The target was the tRNA threonylcarbamoyladenosine biosynthesis protein TsaE from a Dehalococcoidia bacterium: MTHTRVEFISRSPEDTQTFGKRMGQMAKANDIFLLTGPLGAGKTCLTQGIVWGLGCHEYARSPTFIIATIYQGRLPIYHLDLFRIESSLELLDIGVEEYLEGEGVCIIEWADRTNDLFPLDSIKINLEHTRNRTHRKITIIAPDTSSGNLLRDLVSGF

The starting binder was an antibody Fv: VH: EVQLVQSGAEVKKPGSSVKVSCKASGGTFRLLIINWVRQAPGQGLEWMGGILPLFGSTNYAQKFQGRVTITADESTSTAYMELSSLRSEDTAVYFCARPSIGAPTYLDIWGQGTMVTVSS VL: QSVLTQPPSASGTPGLRVTISCSGSSSNTGLIFGNWYQHLPGTAPKLLIHSNSKRPSGVPDRFSGSKSGTSASLAISGLQSEDEADYYCAAVESGSNSWVFGGGTKLTVL

Backbone model:
């Protein structure tokens, strides 16, 4: 399986949410979004966009202290935060496999804590600070499928 | 395998408090989400709240906000539900239950229930 | 606050099929449906169906679940006298992780 890599600069939290909304509108059952980046890089902001794009109008909050929050859009949305999870064994104890094998959409913040448990066809999204305080560099790596091609189209205009 | 064992039946007066325990065995206690559900006589099941012991993070049903306190003790693998300002309509069987391992969308393991009777 | 609506009672004849419905008070965008519990008085509730249609180990295949839009259904085929119980649908509220139970359906086997 080959992968498509796309980069763009988000200039504001609104840009990040707008891109997230486009991703959510195109999301399919069993899609897995793996979000990485330092604290404050916009992972929850992007998550908010994806949740809105899936048709859920709820306010998204980081589930750092509850590990998981569930939203209902046109598909179930499993929003996980792995910041406080220290090992693959703890992920297995939580039962992360059931989320990954479900019929909903998974959005996993801090996914780089134990990357080896996630499917190779997961959509990886890295957010980085830039020298401009309001800008973020967003890098997306997705399977080189029709979804990967759609991601290229979605970043056009940013 | 996870098992949940609850404390015994209690008889309480109106205006007092009750604290029901739920001891877990098996699994990693700090990662279990322990929920509390009650059933009053002739009534349906009613969710009261839950706790994730790892952080002590609680989630309470609006109806019970301000009267219910859910806590957890990692050293004894025991969760507690305390209900204050008891009324006769709080007479019920109280259950602890957890979702499936890692999936908070269904309650697969239940305690045996604790009867709490509130009468003068 | 979300409400799950079930008929308060249902009846069926041994050997035949009965269906119990459950619907949300709004569109399916506010609730995550798909789990069902059997409750016999004096015992703990027992999970029958999760994830809309999946049976846990030990649940007979005559119990089946389905979901369509804002409604969920529990079907019991080959009805037996021991199926006389209360049946609850349940959901998790979007965003809050709060649990909602239906009002329950008392099933009588005639």
């Amino acid at each position: 399986m080959t992968h498509t890599r796309v980069e763009f600069i988000s200039r504001s939290p609104e840009d990040t949410q707008t891109f997230g909304k486009r991703m959510g509108q195109m999301a399919k059952a069993n899609d897995i979004f793996l979000l990485t980046g330092p604290l404050g890089a916009g992972k929850t902001c992007l998550t908010q966009g994806i949740v809105w794009g899936l048709g859920c109008h709820e306010y998204a909050r980081s589930p750092t202290f509850i590990i998981a929050t569930i939203y209902q859009g046109r598909l179930p949305i499993y929003h996980l935060d792995l910041f406080r999870i220290e090992s693959s064994l703890e992920l297995l104890d939580i039962g992360v496999e059931e989320y990954l094998e479900g019929e909903g959409v998974c959005i996993i913040e801090w996914a780089d804590r134990t990357n080896d448990l996630f499917p190779l066809d997961s959509i990886k999204i890295n957010l980085e600070h830039t020298r401009n305080r309001t800008h973020r560099k967003i890098t997306i790596i997705a399977p080189d499928t029709s979804s990967g091609n759609l991601l290229r189209d979605l970043v056009s205009g940013f | 395998e996870v098992q949940l064992v609850q404390s015994g039946a209690e008889v309480k007066k109106p205006g007092s408090s009750v604290k029901v325990s739920c001891k877990a065995s098996g699994g990693t206690f700090r990662l279990l989400i322990i929920n509390w559900v009650r059933q009053a006589p002739g009534q349906g099941l009613e969710w009261m709240g839950g706790i994730l012991p790892l952080f002590g993070s609680t989630n309470y049903a609006q109806k019970f906000q301000g009267r219910v306190t859910i806590t957890a003790d990692e050293s004894t693998s025991t969760a507690y539900m305390e209900l204050s300002s008891l009324r006769s309509e709080d007479t019920a069987v109280y259950f602890c239950a957890r979702p499936s391992i890692g999936a908070p969308t269904y309650l697969d393991i239940w305690g045996q229930g604790t009867m709490v009777t509130v009468s003068s | 606050q979300s409400v799950l609506t079930q008929p308060p009672s249902a009846s069926g004849t041994p050997g035949l099929r009965v269906t119990i419905s459950c619907s949300g008070s709004s569109s399916n965008t506010g609730l995550i449906f798909g789990n069902w519990y059997q409750h016999l008085p004096g015992t703990a509730p027992k999970l029958l169906i999760h994830s809309n249609s999946k049976r846990p180990s030990g649940v007979p295949d005559r119990f089946s679940g389905s979901k369509s839009g804002t409604s969920a259904s529990l079907a019991i085929s080959g009805l037996q006298s021991e199926d006389e119980a209360d049946y609850y649908c349940a959901a998790v509220e979007s965003g809050s992780n709060s649990w909602v139970f239906g009002g329950g359906t008392k099933l009588t086997v005639l």

Binder residues carry the prefix H: or L: for the heavy or light chain, and target residues carry none. Numbering is sequential along each chain. All structures and binding effects were computed, so experiments might show something different.

The site combined a loop and strand, F65 to Q72, with helical residues including E90, D93, I94 and Y99. CDR-H2 lay against the loop, CDR-L3 hydrogen bonded along the strand, and CDR-H1 and CDR-H3 met the helical region.

## Mutant 1: L:94, L:95 and L:98

With S to V at position L:94, G to S at L:95 and S to G at L:98, predicted affinity decreased sharply. L:S94 and L:G95 had hydrogen bonded to the backbone of Q72 and I70, respectively, while L:S98 had no lasting contact. The mutant could not be placed reliably, so disruption of these bonds remained only a plausible cause.

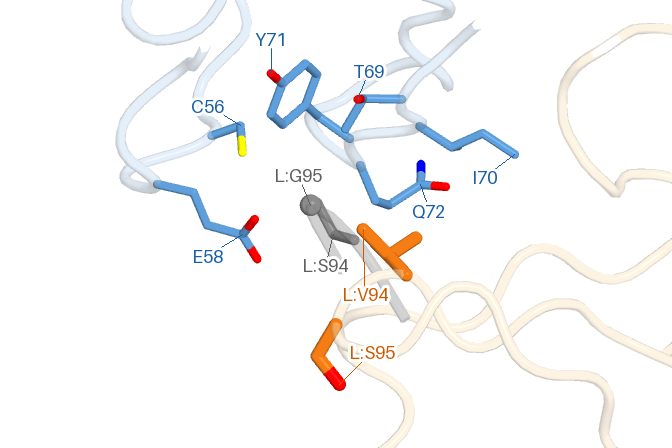
S to V at L:94 and G to S at L:95 near I70, Y71 and Q72, with old side chains gray, new ones orange and target residues blue. Only one of the repeated predictions is pictured each time, with dashes for its possible hydrogen bonds; the text goes by what most predictions agree on, which may be fewer bonds.

## Mutant 2: H:104

Changing P to E at position H:104 was predicted to weaken binding greatly. This CDR-H3 proline had rested against I70 and Y99. No dependable complex emerged, but a charged side chain probably suited that hydrophobic surface poorly.

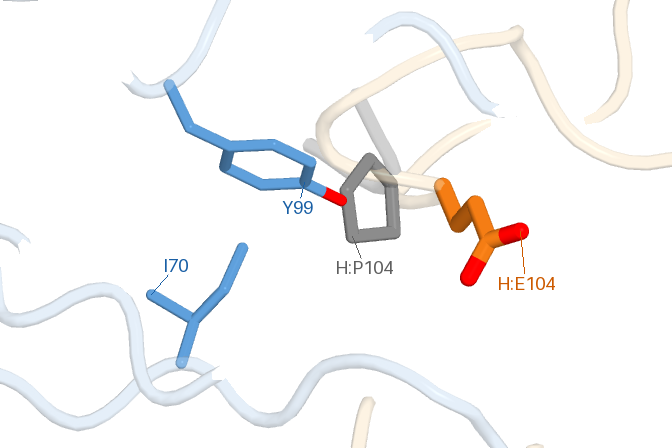
P to E at H:104, beside I70 and Y99.

## Mutant 3: H:57 and L:94

S to V at both positions H:57 and L:94 made the modelled interaction far weaker. The serines had bonded to the backbone of F65 and Q72, respectively. Valine lacks a hydroxyl for such bonds, but the binding mode was uncertain and neither mutation could be blamed alone.

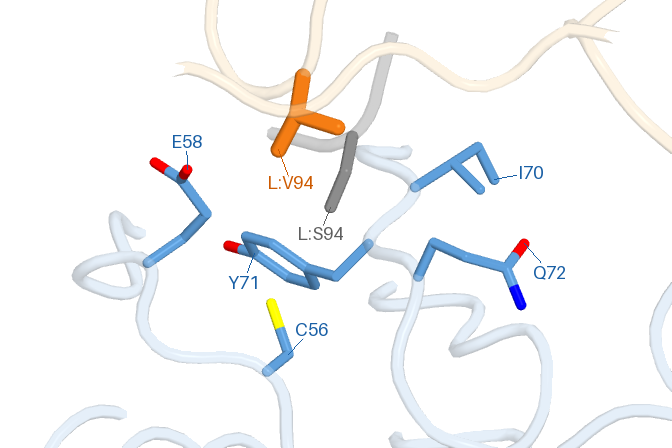
S to V at L:94, near E58, Y71 and Q72.

## Mutant 4: H:102, L:31 and L:95

A mutant combining G to R at position H:102, L to F at L:31 and G to A at L:95 was expected to be a much weaker binder. H:G102 and L:G95 had made backbone hydrogen bonds with I94 and I70, whereas L:L31 only grazed Q72. Added side chains may have crowded the glycine positions, though no trustworthy structure showed this.

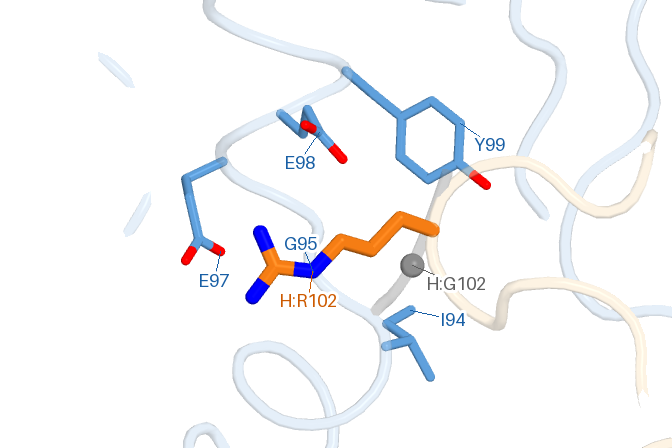
G to R at H:102, near I94, G95, E98 and Y99.

## Mutant 5: H:55 and L:94

Predicted affinity decreased steeply with F to A at position H:55 and S to V at L:94. Alanine removed a ring that had lain against F65 and R84, and the new interface was unresolved. Every mutant containing L:V94 had fared badly, making it suspect, although it never appeared alone. The starting Fv remained the best design so far.

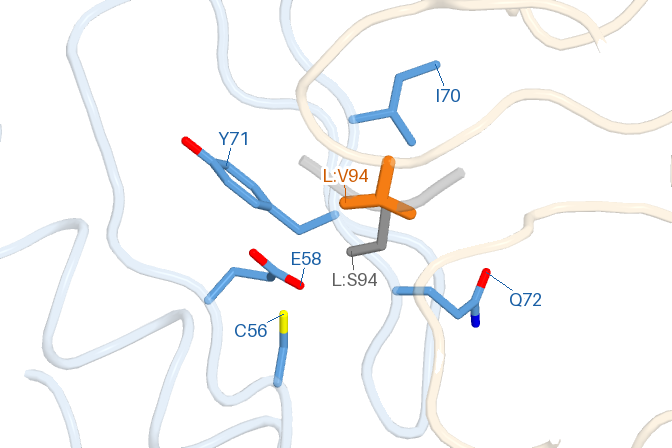
S to V at L:94, with I70, Y71 and Q72.

## Mutant 6: H:103

A to L at position H:103 was predicted to strengthen binding and was carried forward. Alanine had only brushed I94, E98 and Y99, whereas leucine packed against E98 and Y99. Its longer nonpolar side chain probably filled space that alanine left open.

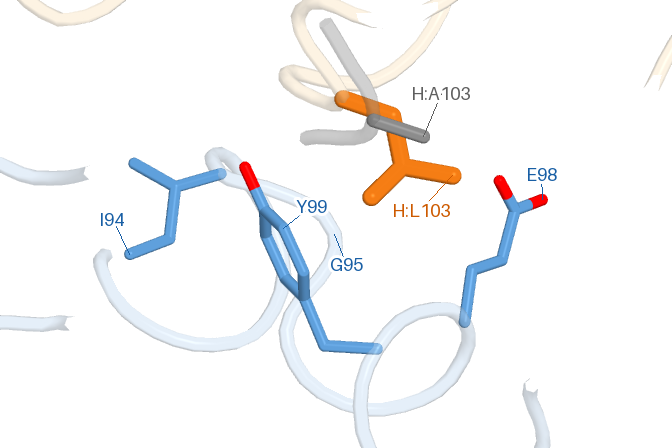
A to L at H:103, beside I94, E98 and Y99.

## Mutant 7: H:32

L to R at position H:32 left predicted affinity about the same and was not kept. Arginine replaced glancing contacts at D93 and I94 with a hydrogen bond to the D93 backbone. Other contacts formed too, but H:Y106 lost its bond to E98, perhaps offsetting the gains.

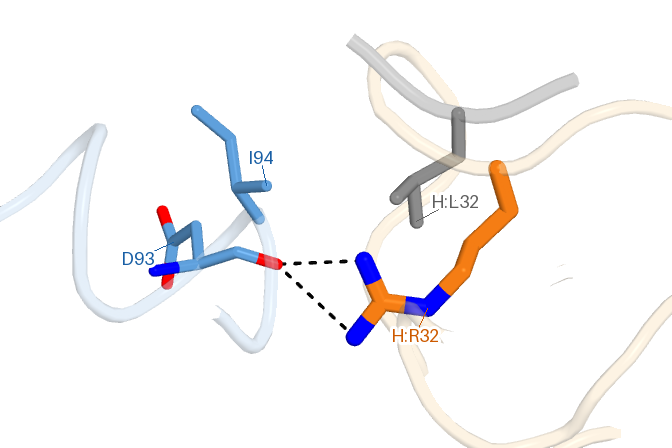
L to R at H:32, beside D93 and I94.

## Mutant 8: H:103

The modelled interaction became much weaker with L to T at position H:103, so leucine stayed. Threonine still met E98 and Y99, reached Y78 and hydrogen bonded to E98. However, H:Y106 lost its own bond to E98, and H:T105 left I70. A new polar contact apparently could not substitute for leucine's shape and hydrophobic bulk.

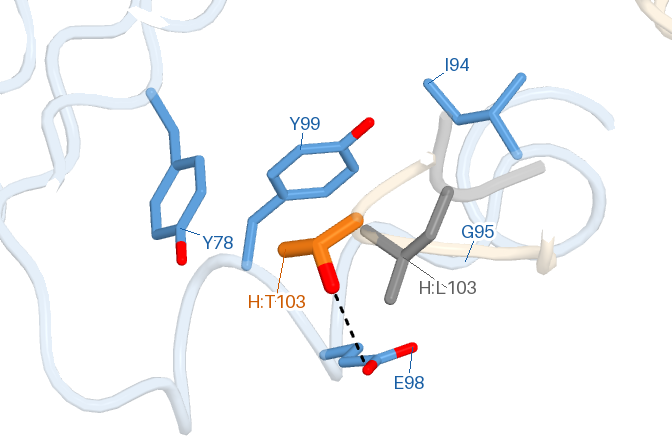
L to T at H:103, near Y78, E98 and Y99.

## Mutant 9: H:55 and H:101

Together, F to Y at position H:55 and I to G at H:101 increased predicted affinity, giving a new best design so far. Tyrosine preserved the ring contacts with F65 and R84, while packing against T64 and bonding to its backbone. H:I101 had by then only skimmed the target, so glycine sacrificed little direct contact. Their separate contributions were unknown.

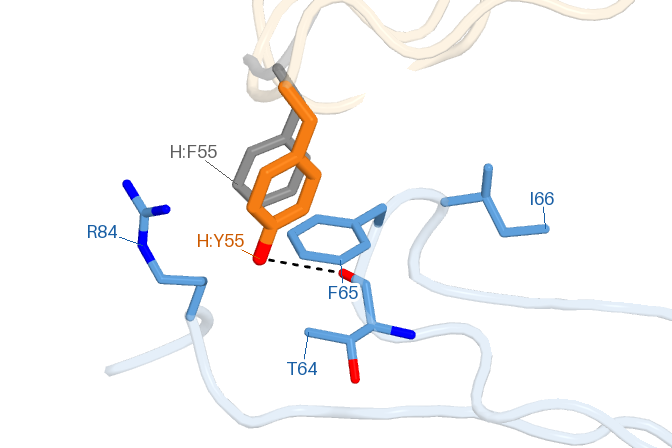
F to Y at H:55, with T64, F65 and R84.

## Mutant 10: L:28

N to K at position L:28 was predicted to leave binding essentially unchanged and was dropped. Neither residue engaged the target steadily from this CDR-L1 position. New contacts elsewhere, including a bond from L:S94 to E58, brought no evident benefit.

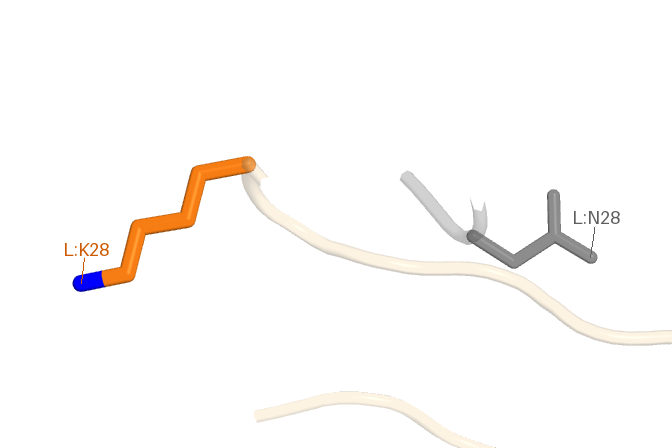
N to K at L:28, with the old binder overlaid on the new pose.

## Mutant 11: H:31

With L to Y at position H:31, the Fv was expected to be a stronger binder and became the best design so far. Tyrosine retained leucine's packing against E90 and I94, extended it to D93 and hydrogen bonded to E90. A ring with a polar tip seemed to suit this partly acidic, partly hydrophobic patch, despite losses that included the H:R30 salt bridge to E90 and the H:Y55 bond to T64.

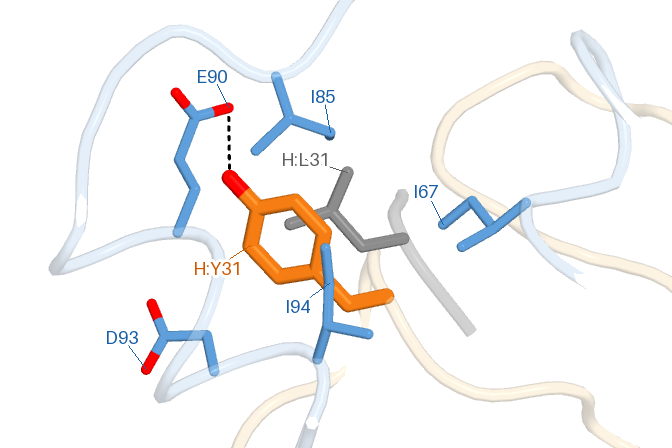
L to Y at H:31, near E90, D93 and I94.

## Mutant 12: L:31

The modelled interaction held steady after L to Y at position L:31, and leucine was retained. Leucine had no persistent contact and tyrosine merely grazed Q72, probably too lightly to matter.

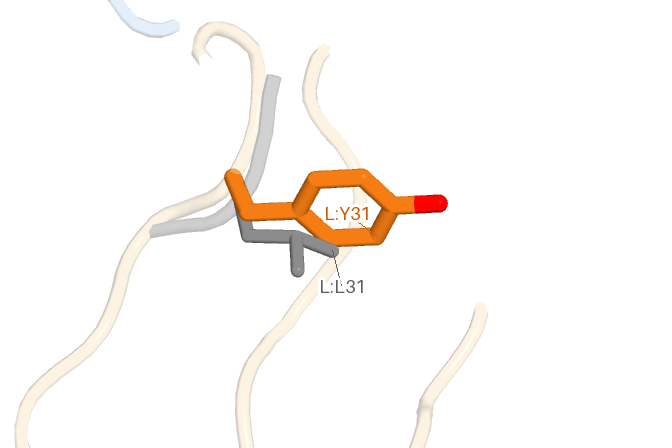
L to Y at L:31, with no target residue close enough to draw.

## Mutant 13: H:32, L:30 and L:31

Combining L to R at position H:32, G to I at L:30 and L to Y at L:31 increased predicted affinity, and all three were kept. H:R32 bonded to the backbone of D93 and I94, which leucine had only brushed. L:I30 packed against Q72 where glycine had no stable contact, and L:Y31 stayed peripheral. The arginine and tyrosine had each been neutral in earlier designs, suggesting a role for isoleucine or a joint effect, but isoleucine was never tested alone.

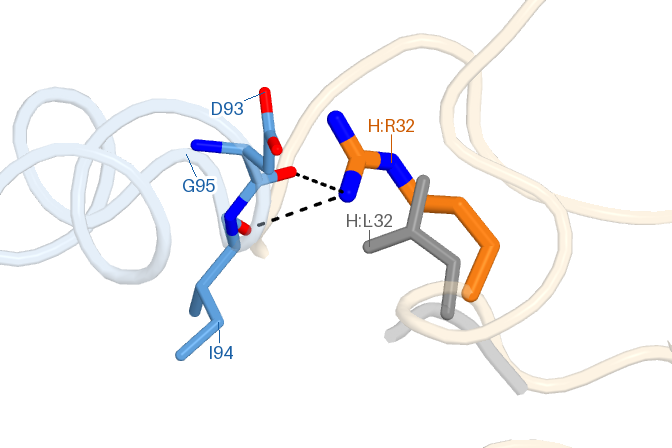
L to R at H:32, with D93, I94 and G95.

## Mutant 14: L:31

Y to R at position L:31 made little difference to predicted affinity, so tyrosine remained. Both side chains scarcely reached Q72, consistent with a tolerant position at the interface rim.

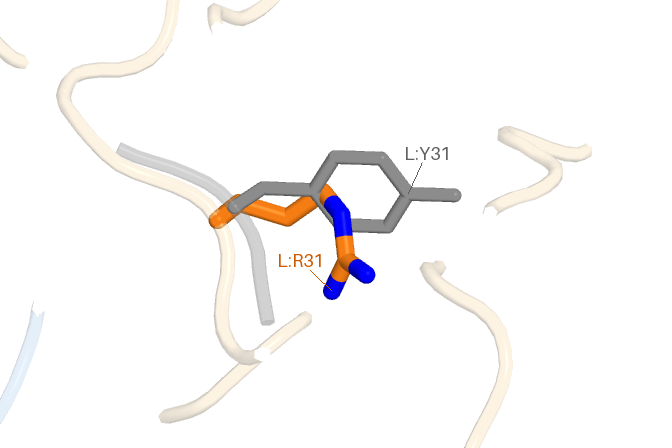
Y to R at L:31, with no target residue in drawing range.

## Mutant 15: H:102

G to T at position H:102 was predicted to weaken binding and was discarded. Threonine kept glycine's backbone bonds to E98 and Y99, adding packing and a bond to the I94 backbone. Yet H:Y106 no longer packed against E98, nor L:I32 against Y71. Making room for a side chain here may have disturbed the wider fit.

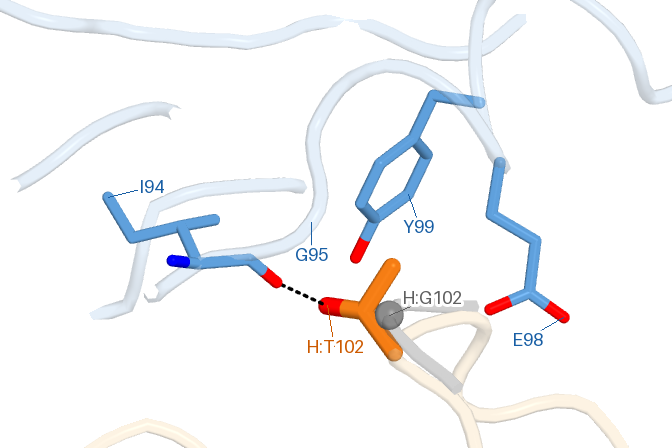
G to T at H:102, near I94, G95, E98 and Y99.

## Mutant 16: H:57 and H:106

S to T at position H:57 with Y to V at H:106 weakened the modelled interaction, and neither was adopted. Threonine preserved the F65 backbone bond and gained contact with I66, but valine lost tyrosine's packing and hydrogen bond with E98. The L:K54 salt bridge to E103 and the L:N97 bonds to A68 and I70 also disappeared. Removing the tyrosine was a plausible cause, though not an isolated one.

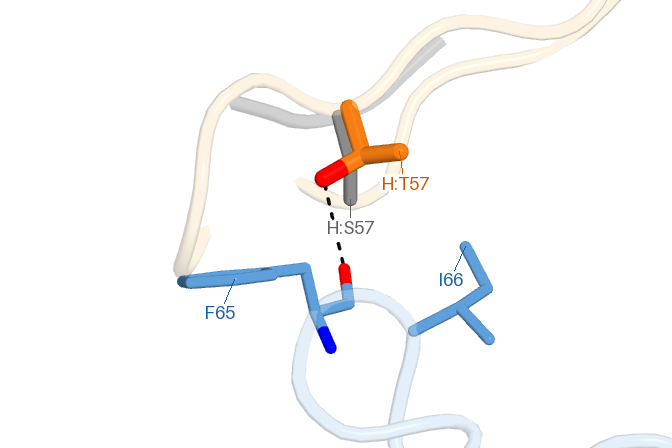
S to T at H:57, beside F65 and I66.

## What the predictions favored

Mutant 13 was the best overall, with a confidently modelled interface and far higher predicted affinity than the starting Fv: VH: EVQLVQSGAEVKKPGSSVKVSCKASGGTFRYRIINWVRQAPGQGLEWMGGILPLYGSTNYAQKFQGRVTITADESTSTAYMELSSLRSEDTAVYFCARPSGGLPTYLDIWGQGTMVTVSS VL: QSVLTQPPSASGTPGLRVTISCSGSSSNTIYIFGNWYQHLPGTAPKLLIHSNSKRPSGVPDRFSGSKSGTSASLAISGLQSEDEADYYCAAVESGSNSWVFGGGTKLTVL

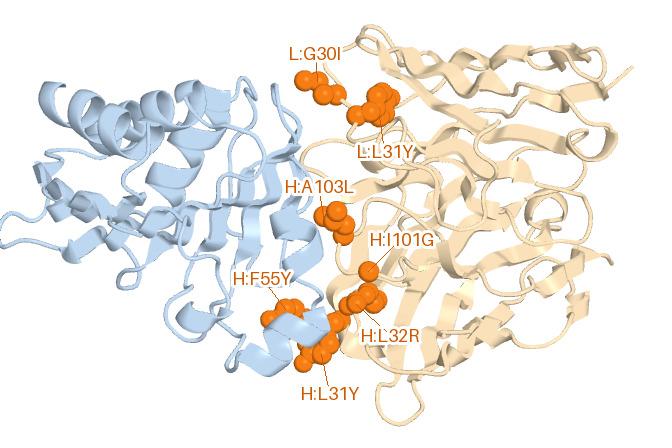
The final complex, with the target pale blue, the binder pale orange and side chains that differ from the start as orange spheres.

Against the target's helical region, the predictions favored tyrosine at H:31 for combined packing and hydrogen bonding, and a CDR-H3 tip with glycine at H:102, hydrophobic leucine at H:103 and proline at H:104. The evidence elsewhere came from combined mutations and was less certain. It supported an aromatic ring at H:55 against F65 and R84, tyrosine at H:106 beside E98, and the combination containing H:R32 and L:I30. Along the strand, the favored design kept small residues at L:S94 and L:G95, which bonded to the target backbone alongside L:N97.

The predictions argued against glutamate at H:104, threonine at H:103, a side chain at H:102 and, tentatively, valine at L:94. Single mutations at the peripheral L:28 and L:31 offered little. An added hydrogen bond did not ensure stronger predicted binding when contacts elsewhere were lost.